# Tuning an antibody against a bacterial PIN domain nuclease

The target is a bacterial PIN domain nuclease, from a family of compact enzymes that typically cut RNA. The site is a mostly helical surface with adjoining loops, where aromatic and aliphatic side chains lie among charged ones.

Target sequence: MGEVRYLLDTHTFLWWAFDSPELSKRARSLIADRGNQIFVSSASGWEICTKFRLGRLPDARLLVQDLAGWIQKAGLSELKIGLEHAQRAGLFEQPHRDPFDRMIAAQSLVEGMPVIGKDEALAAFGVRLVW

Starting antibody Fv: VH: EVQLVQSGAEVKKPGASVKVSCEASGYTFTLYELNWVRQATGQGPEWMGWMFPKNSLTGYAQKFQGRVTLTGDTSISTAYMELSSLRSEDTAVYYCARVEPSIKQLIYKHLGLWGRGTLVTVSS VL: DIVMTQSPSILSASVGDRVTITCRASQTIKDRLAWYQQKPAEAPKLLIYKADKLQSGVPSRFSGSGSGTEFTLTISSLQPDDFGIYYCQQSMSTEINFGQGTKVEIK

Computed backbone of the complex, before any changes:
Amino acid sequence: MGEVRYLLDTHTFLWWAFDSPELSKRARSLIADRGNQIFVSSASGWEICTKFRLGRLPDARLLVQDLAGWIQKAGLSELKIGLEHAQRAGLFEQPHRDPFDRMIAAQSLVEGMPVIGKDEALAAFGVRLVW
Amino acid sequence: EVQLVQSGAEVKKPGASVKVSCEASGYTFTLYELNWVRQATGQGPEWMGWMFPKNSLTGYAQKFQGRVTLTGDTSISTAYMELSSLRSEDTAVYYCARVEPSIKQLIYKHLGLWGRGTLVTVSS
Amino acid sequence: DIVMTQSPSILSASVGDRVTITCRASQTIKDRLAWYQQKPAEAPKLLIYKADKLQSGVPSRFSGSGSGTEFTLTISSLQPDDFGIYYCQQSMSTEINFGQGTKVEIK
């Protein structure tokens, strides 16, 4: 039985938006498949804008100017942060400190969506990773 | 017709300010970053900064920080470049130009649409 | 700042010649390079972006190549309309830098 809903981790979204060779063939295929619904978390938006402001992601200049517009033009869906996501993210026992990774993991588990990403740190939360 | 229409030539004295306008037509002004580039005679273009009309975000070249102000008025689809404390070396043609972004090309900041330029002459 | 250096500064050529212009960046810019043509009293016109991608409406006799620090613009058979000044432009850094230009003139 195939999945039709997928959540991008932040790096996967950036690599796709920038047409990076870092994006795997499988990830590229899943995102391009019009039968799939591909989500970008509001937490990824927060992470991207934060890194841009701090000078750690200068390549995002055009992206951060109209993040919602670019998500829409790409045919992607925003996954908004709800209280259930926040509660799950806050209660993870794992010692991982990155709040963005915790939120992505929480949303994946709560919504039942695999994550398209290669960051094995997310797997420690019980997330199903696809790459 | 997609175009950028700039204000006319200006003659200024040292110490004055100049404000050049750039009116967009044929496309949605608020959706595209505008850049300002100047070019002195016999020299290559020199980037001055960018402005995003929808939310007035800007970034300036370090050389012009403190002297240049980029603004926009979305009600008339017009961007402005104001350069203060003019000197003779500010004599140049000033261009507005639009970045041509698309998904999967967001790291490339090539300038596909240019105004015709505005000559600013600074002389004592 | 990334210094963009073009060579030659002036290139004399005849209609029909194959013309090659080079652009060198002071540090890697990967493929984040664009080429422009400027005719007298006109604004620059975009020819090539992403080092080798032809802008819509630009004749196929124009081509670009290179990556990292070394780039070339090639005109396979020079036409009368192609005389002018050519500029490269990097967009790797926060600031955008142009080369000093290469003038292509009648031999």

H: and L: mark the antibody's heavy and light chains, each numbered sequentially, and residues without a prefix belong to the target. Every design alters the parent sequence, the best one found so far. All structures and binding effects are computed, so experiments might tell a different story.

## 1. H:L106->P

In CDR-H3, H:L106 rests against F18, L63 and W70. What does proline do here?

Prediction: Binding is expected to be reduced, and the parent sequence stays. Proline keeps F18 and W70 but trades L63 for L62, while CDR-H2 loses contacts, including the salt bridge from H:K54 to D66. The rigid residue may shift how the whole antibody sits.

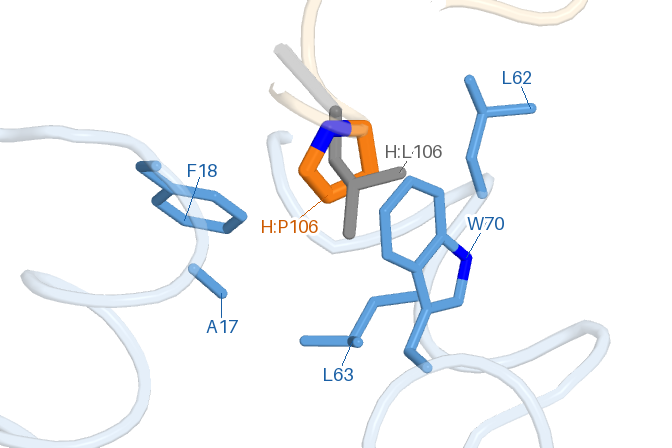
H:L106->P beside A17, F18, L62, L63 and W70, with the old side chain gray, the new one orange and target residues blue. These views use one predicted model apiece and draw its polar contacts as dashes; a bond that most other predictions lack is treated as absent in the text.

## 2. H:L106->P + L:K50->R

What if the same proline comes with arginine in place of L:K50, the CDR-L2 lysine that pairs with D19?

Prediction: The pair is expected to hurt and is dropped. Proline reaches A17, F18, L63 and W70, but arginine finds no steady partner, and H:I103 loses W70 and A74. Both proline designs shed contacts elsewhere, suggesting that this loop adapts poorly to a constrained backbone.

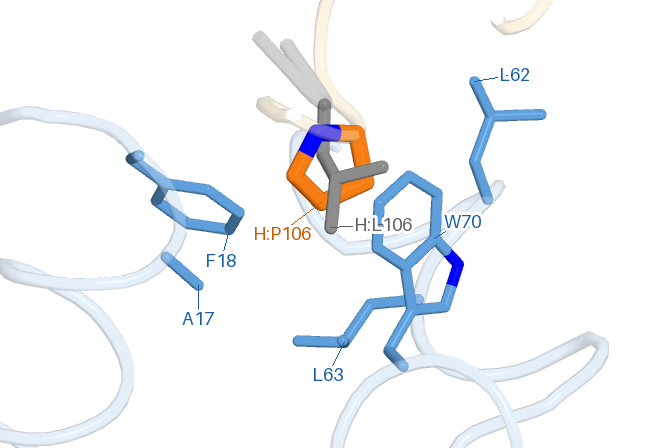
H:L106->P with A17, F18, L62, L63 and W70.

## 3. H:I103->R

H:I103 in CDR-H3 nestles among W16, W70 and A74. How does arginine fare there?

Prediction: The modelled interaction gets much weaker, so isoleucine stays. No reliable binding arrangement emerges. A likely cause is the cost of pulling a charged group out of water and into a hydrophobic patch.

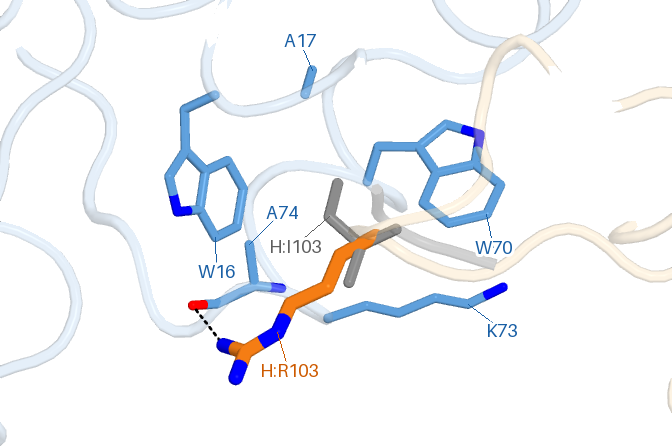
H:I103->R with W16, A17, W70, K73 and A74.

## 4. H:F52->T + H:L106->F + L:K50->Y

H:F52 in CDR-H2 lies against Q65 and D66, H:L106 meets F18, L63 and W70, and L:K50 pairs with D19. What happens when all three change?

Prediction: This is expected to be a much weaker binder and is set aside. Its placement is uncertain. Losing a ring, crowding the leucine's space or removing a salt bridge could each contribute.

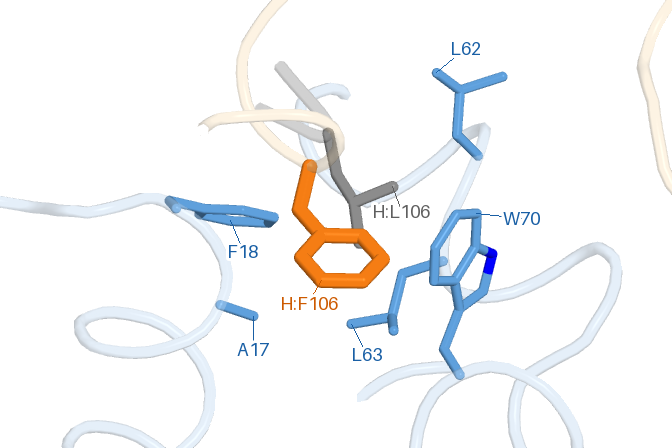
H:L106->F overlaid on the parent's pose, near A17, F18, L62, L63 and W70.

## 5. H:E33->D + H:K109->I

H:E33 in CDR-H1 forms a salt bridge with R61, touches L62 and hydrogen-bonds to Q65, while H:K109 in CDR-H3 leans on R61. What do a shorter acid and an uncharged side chain do?

Prediction: The changes are predicted to be neutral and are not kept. Aspartate retains the same partners, and isoleucine touches R61 and L62. R61 gains a hydrogen bond from H:N35 and loses one from L:T94. The lysine's charge appears dispensable in this combination.

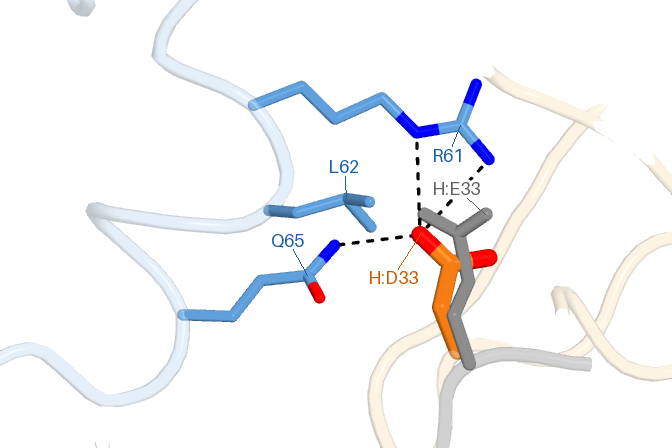
H:E33->D with R61, L62 and Q65.

## 6. H:L57->Y + H:S102->G

H:L57 in CDR-H2 contacts Q65, and H:S102 in CDR-H3 only grazes W70. How do tyrosine and glycine compare?

Prediction: Computed binding is sharply reduced, and both changes are discarded. With no dependable structure, the cause is unclear. Tyrosine may be too bulky, or glycine may loosen the loop.

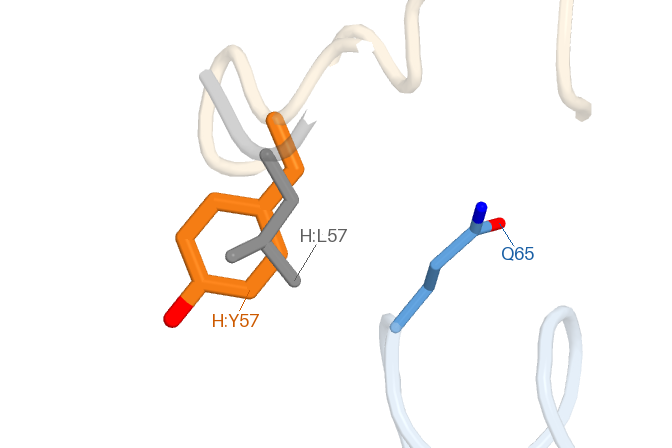
H:L57->Y beside Q65.

## 7. H:Q105->I + L:R32->A

H:Q105 in CDR-H3 brushes A17, while L:R32 in CDR-L1 forms a salt bridge with D59. What if both become nonpolar?

Prediction: The pair is predicted to be strongly deleterious, leaving the parent sequence in place. The antibody has no clear docking position. Alanine cannot pair with D59, a plausible cost, though isoleucine may share the blame.

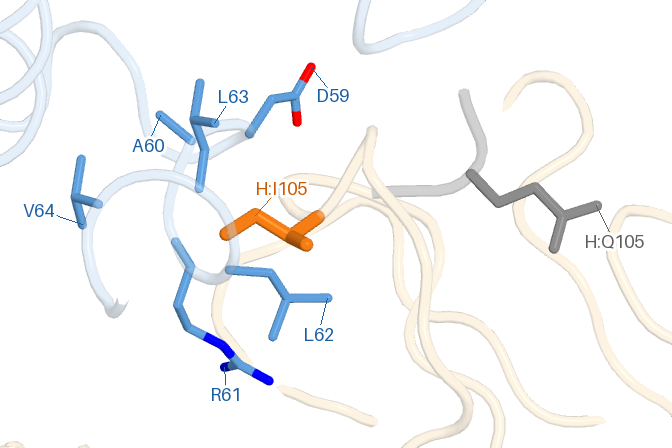
H:Q105->I overlaid on the parent's pose, with target residues D59 through V64.

## 8. H:F52->L

The ring of H:F52 lies against Q65 and D66. What does leucine alone do here?

Prediction: Leucine is expected to hurt badly and is not adopted. The complex cannot be modelled with confidence. Hydrophobicity alone seems insufficient at this position, where a flat ring may fit better than a branched chain.

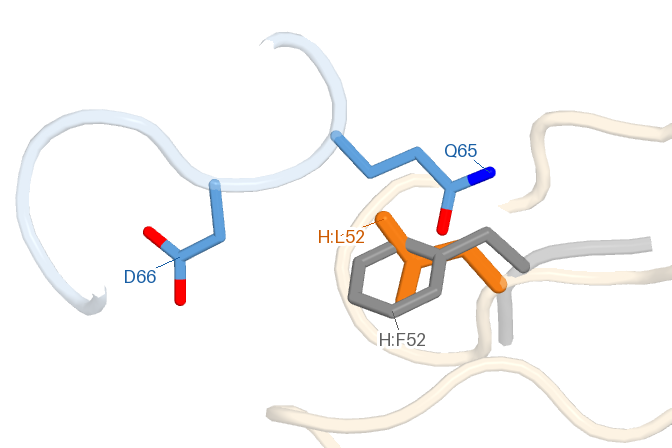
H:F52->L with Q65 and D66.

## 9. H:W50->Q + H:K104->Y + H:I107->H

H:W50 in CDR-H2 contacts R61 and Q65. In CDR-H3, H:K104 touches W16 and D19 and shares a backbone hydrogen bond with A17, while H:I107 meets F18 and D59. What follows from replacing them together?

Prediction: The modelled interaction gets far weaker, so none is kept. No trustworthy pose remains. Packing is probably disturbed in both loops, but the individual effects cannot be separated.

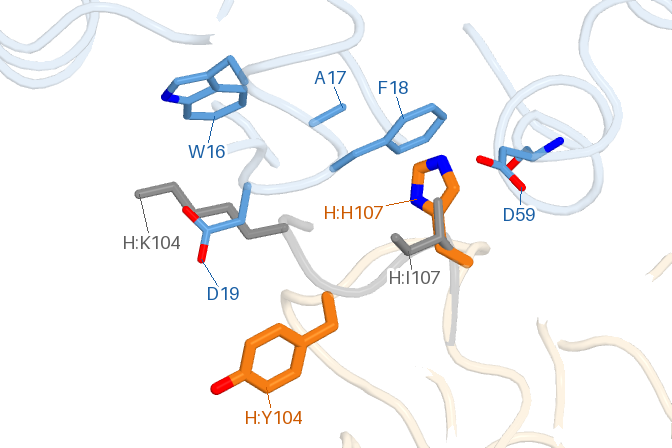
H:K104->Y + H:I107->H overlaid on the parent's pose, with W16, A17, F18, D19 and D59.

## 10. H:F52->Y + H:L106->V + H:Y108->K

H:F52 contacts Q65 and D66, H:L106 meets F18, L63 and W70, and nearby H:Y108 skims L62. What do an added hydroxyl, a shorter branch and a new charge do?

Prediction: Binding is predicted to be greatly reduced, and the parent sequence stands. The bound arrangement is unresolved. Valine may fall short of its hydrophobic partners, or either aromatic replacement may upset a loop's fit.

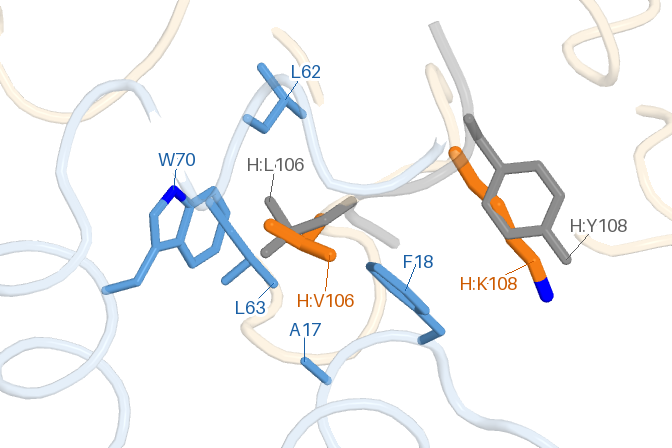
H:L106->V + H:Y108->K with A17, F18, L62, L63 and W70.

## 11. L:M92->N

L:M92 in CDR-L3 makes only glancing contact with D59. Does asparagine make a difference?

Prediction: Computed binding is essentially unchanged, and methionine stays. Asparagine has no lasting target contact, and the backbone of L:T94 loses its hydrogen bond to R61. This peripheral side chain probably contributes little.

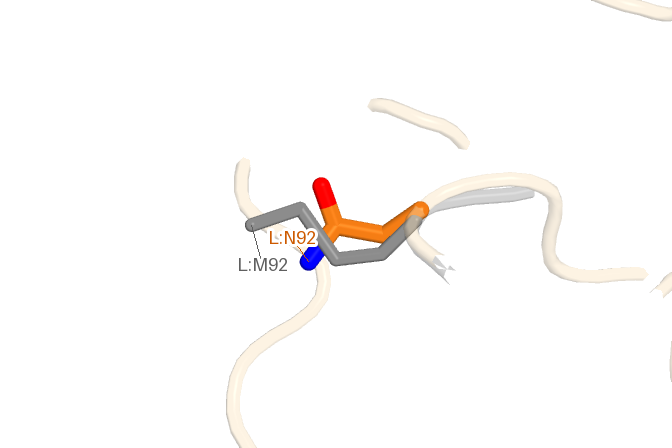
L:M92->N, with no target residue close enough to draw.

## 12. H:I103->F

H:I103 sits against W16, W70 and A74. What happens with phenylalanine in its place?

Prediction: The change is predicted to be beneficial and enters the parent sequence. The ring keeps those partners and adds A17. A larger nonpolar surface likely fills this tryptophan-lined patch better, without the charge that arginine brings.

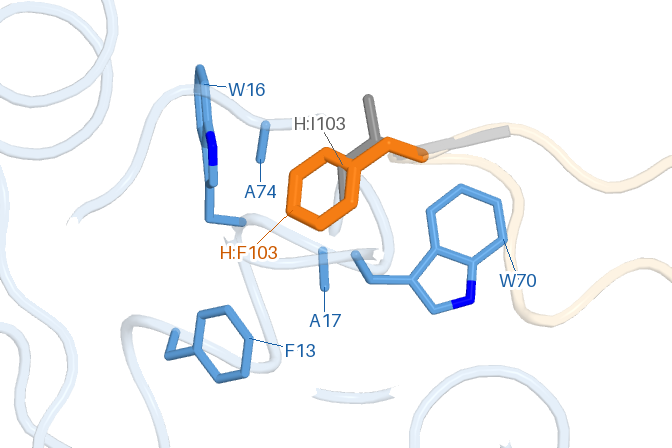
H:I103->F with F13, W16, A17, W70 and A74.

## 13. H:V99->W + L:T94->M

H:V99 in CDR-H3 touches L62, and the backbone of L:T94 in CDR-L3 hydrogen-bonds to R61. How do larger residues fare?

Prediction: This design is expected to be a far weaker binder and is dropped. Tryptophan still meets L62, but methionine hardly reaches R61. Designs 5 and 11 lose the same hydrogen bond at little predicted cost, so added bulk is a likelier cause, though the contacts do not settle it.

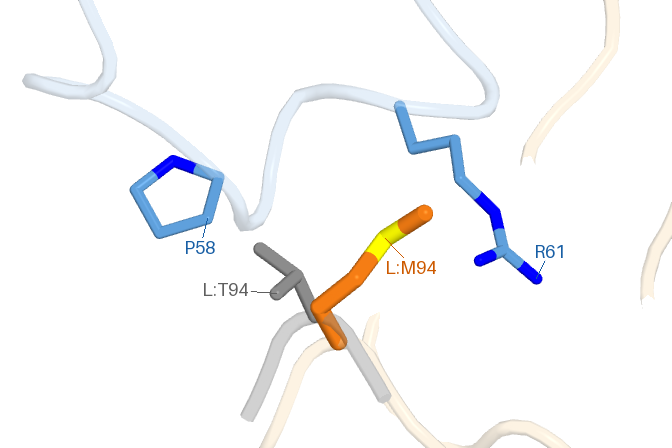
L:T94->M with P58 and R61.

## 14. H:F52->H + H:P53->L + H:P101->A

H:F52 contacts Q65 and D66, its neighbor H:P53 has no steady target partner, and H:P101 in CDR-H3 touches W70. What comes of a polar ring and two fewer prolines?

Prediction: The modelled interaction gets stronger, and all three changes carry forward. Histidine hydrogen-bonds to the backbone of R61 and lies against R61, V64 and Q65. The backbone of H:L53 bonds to Q65, and alanine retains W70. In CDR-H1, H:L31 gains D66, G69 and W70, while H:E33 lets go of Q65.

Histidine preserves a flat ring while adding polarity, and removing prolines may let the loops settle differently. No single change can claim the gain.

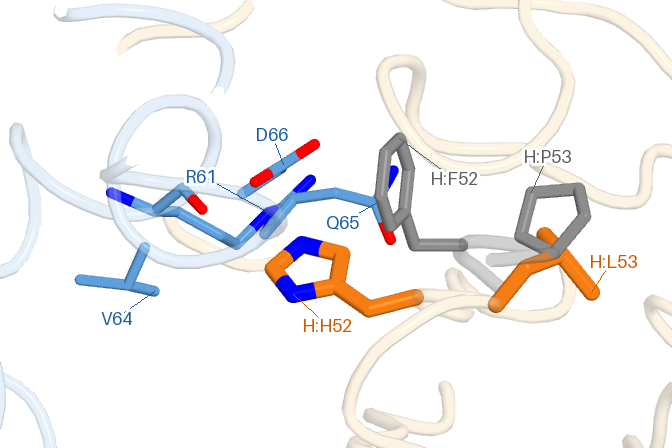
H:F52->H + H:P53->L with R61, V64, Q65 and D66.

## 15. H:S102->E + H:K104->R

H:S102 grazes W70. H:K104 touches W16 and D19, shares a backbone bond with A17 and sits near the like-charged R28. What do glutamate and arginine do?

Prediction: Together they are expected to help, and both join the parent sequence. Arginine keeps lysine's contacts and adds a salt bridge with D19 and a hydrogen bond to the backbone of W16, although R28 remains close. H:Q105 and H:L106 gain backbone bonds with A17, while glutamate scarcely contacts W70. Arginine's broad hydrogen-bonding group looks like the explanation, but it is not tested alone.

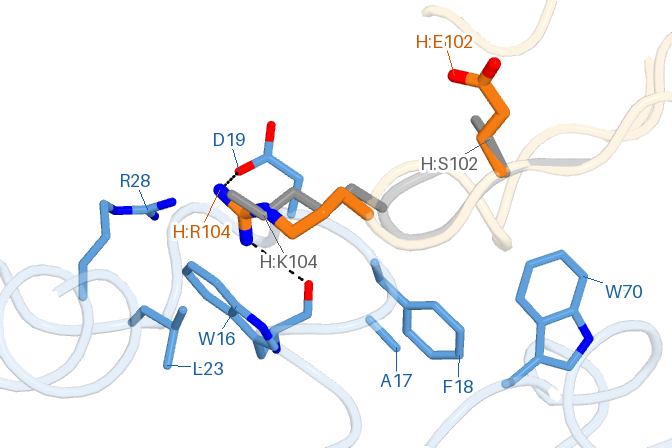
H:S102->E + H:K104->R with W16, A17, F18, D19, L23, R28 and W70.

## 16. H:N35->D

H:N35 in CDR-H1 is just within reach of R61. What does a negative charge do here?

Prediction: Aspartate is predicted to be neutral and is not retained. H:T30 gains a backbone bond to Q65, and H:L31 loses K73. The acid's contact with R61 stays marginal, probably too slight for a useful salt bridge.

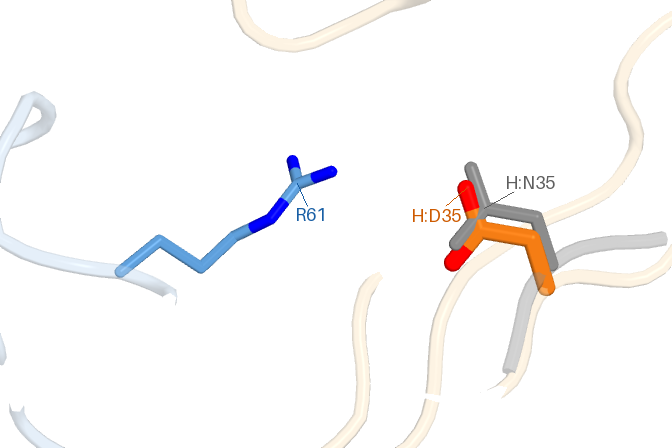
H:N35->D beside R61.

## 17. H:L53->F

H:L53 in CDR-H2 bonds to Q65 through its backbone. How does phenylalanine compare?

Prediction: Modelled binding is about the same, so leucine remains. Phenylalanine makes no steady contact, and H:H52 and H:N55 lose their hydrogen bonds to the backbones of R61 and V64, respectively. The contacts do not explain why these losses cost so little.

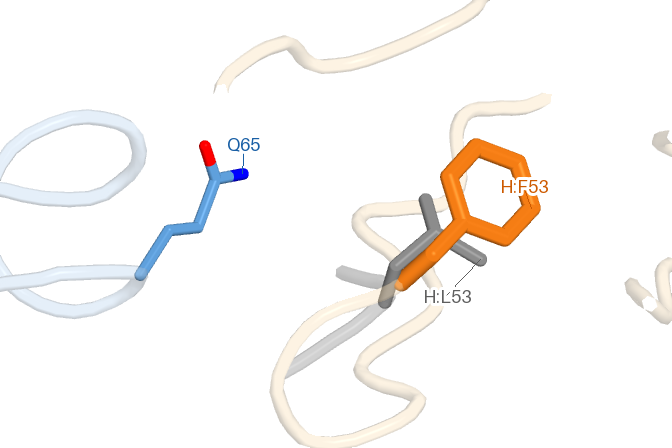
H:L53->F beside Q65.

## The resulting antibody

Design 15 is the best overall, carrying H:F52->H + H:P53->L + H:P101->A + H:S102->E + H:I103->F + H:K104->R. It is expected to be a much stronger binder than the starting antibody, and its interface is modelled with confidence.

Final sequence: VH: EVQLVQSGAEVKKPGASVKVSCEASGYTFTLYELNWVRQATGQGPEWMGWMHLKNSLTGYAQKFQGRVTLTGDTSISTAYMELSSLRSEDTAVYYCARVEAEFRQLIYKHLGLWGRGTLVTVSS VL: DIVMTQSPSILSASVGDRVTITCRASQTIKDRLAWYQQKPAEAPKLLIYKADKLQSGVPSRFSGSGSGTEFTLTISSLQPDDFGIYYCQQSMSTEINFGQGTKVEIK

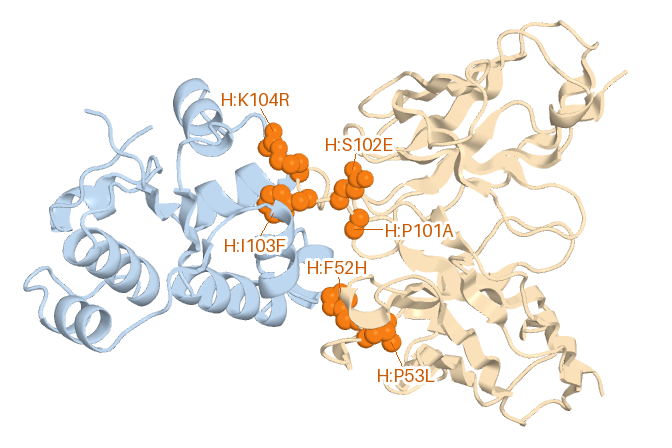
The final complex, with the target pale blue, the antibody pale orange and the changed side chains as orange spheres.

## What this target wants

The predictions favor a hydrophobic CDR-H3 surface against the target's aromatic residues: phenylalanine at H:103 among F13, W16 and W70, and leucine at H:106 against F18, L63 and W70, with H:I107 also covering F18. Beside them, the preferred loop has arginine at H:104 pairing with D19, introduced together with H:E102, and backbone hydrogen bonds to A17.

Along the stretch from D59 to D66, the favored design matches charges: an acid at H:33 for R61, L:R32 for D59 and H:K54 for D66. It also sets the rings of H:W50 and H:H52 against R61, the histidine arriving alongside the removal of prolines at H:53 and H:101.

The predictions argue against arginine at H:103, proline at H:106 and leucine at H:52. Enlarging H:V99 and L:T94, or replacing H:W50, H:L57 or L:R32, also looks risky, though that evidence comes only from combined changes.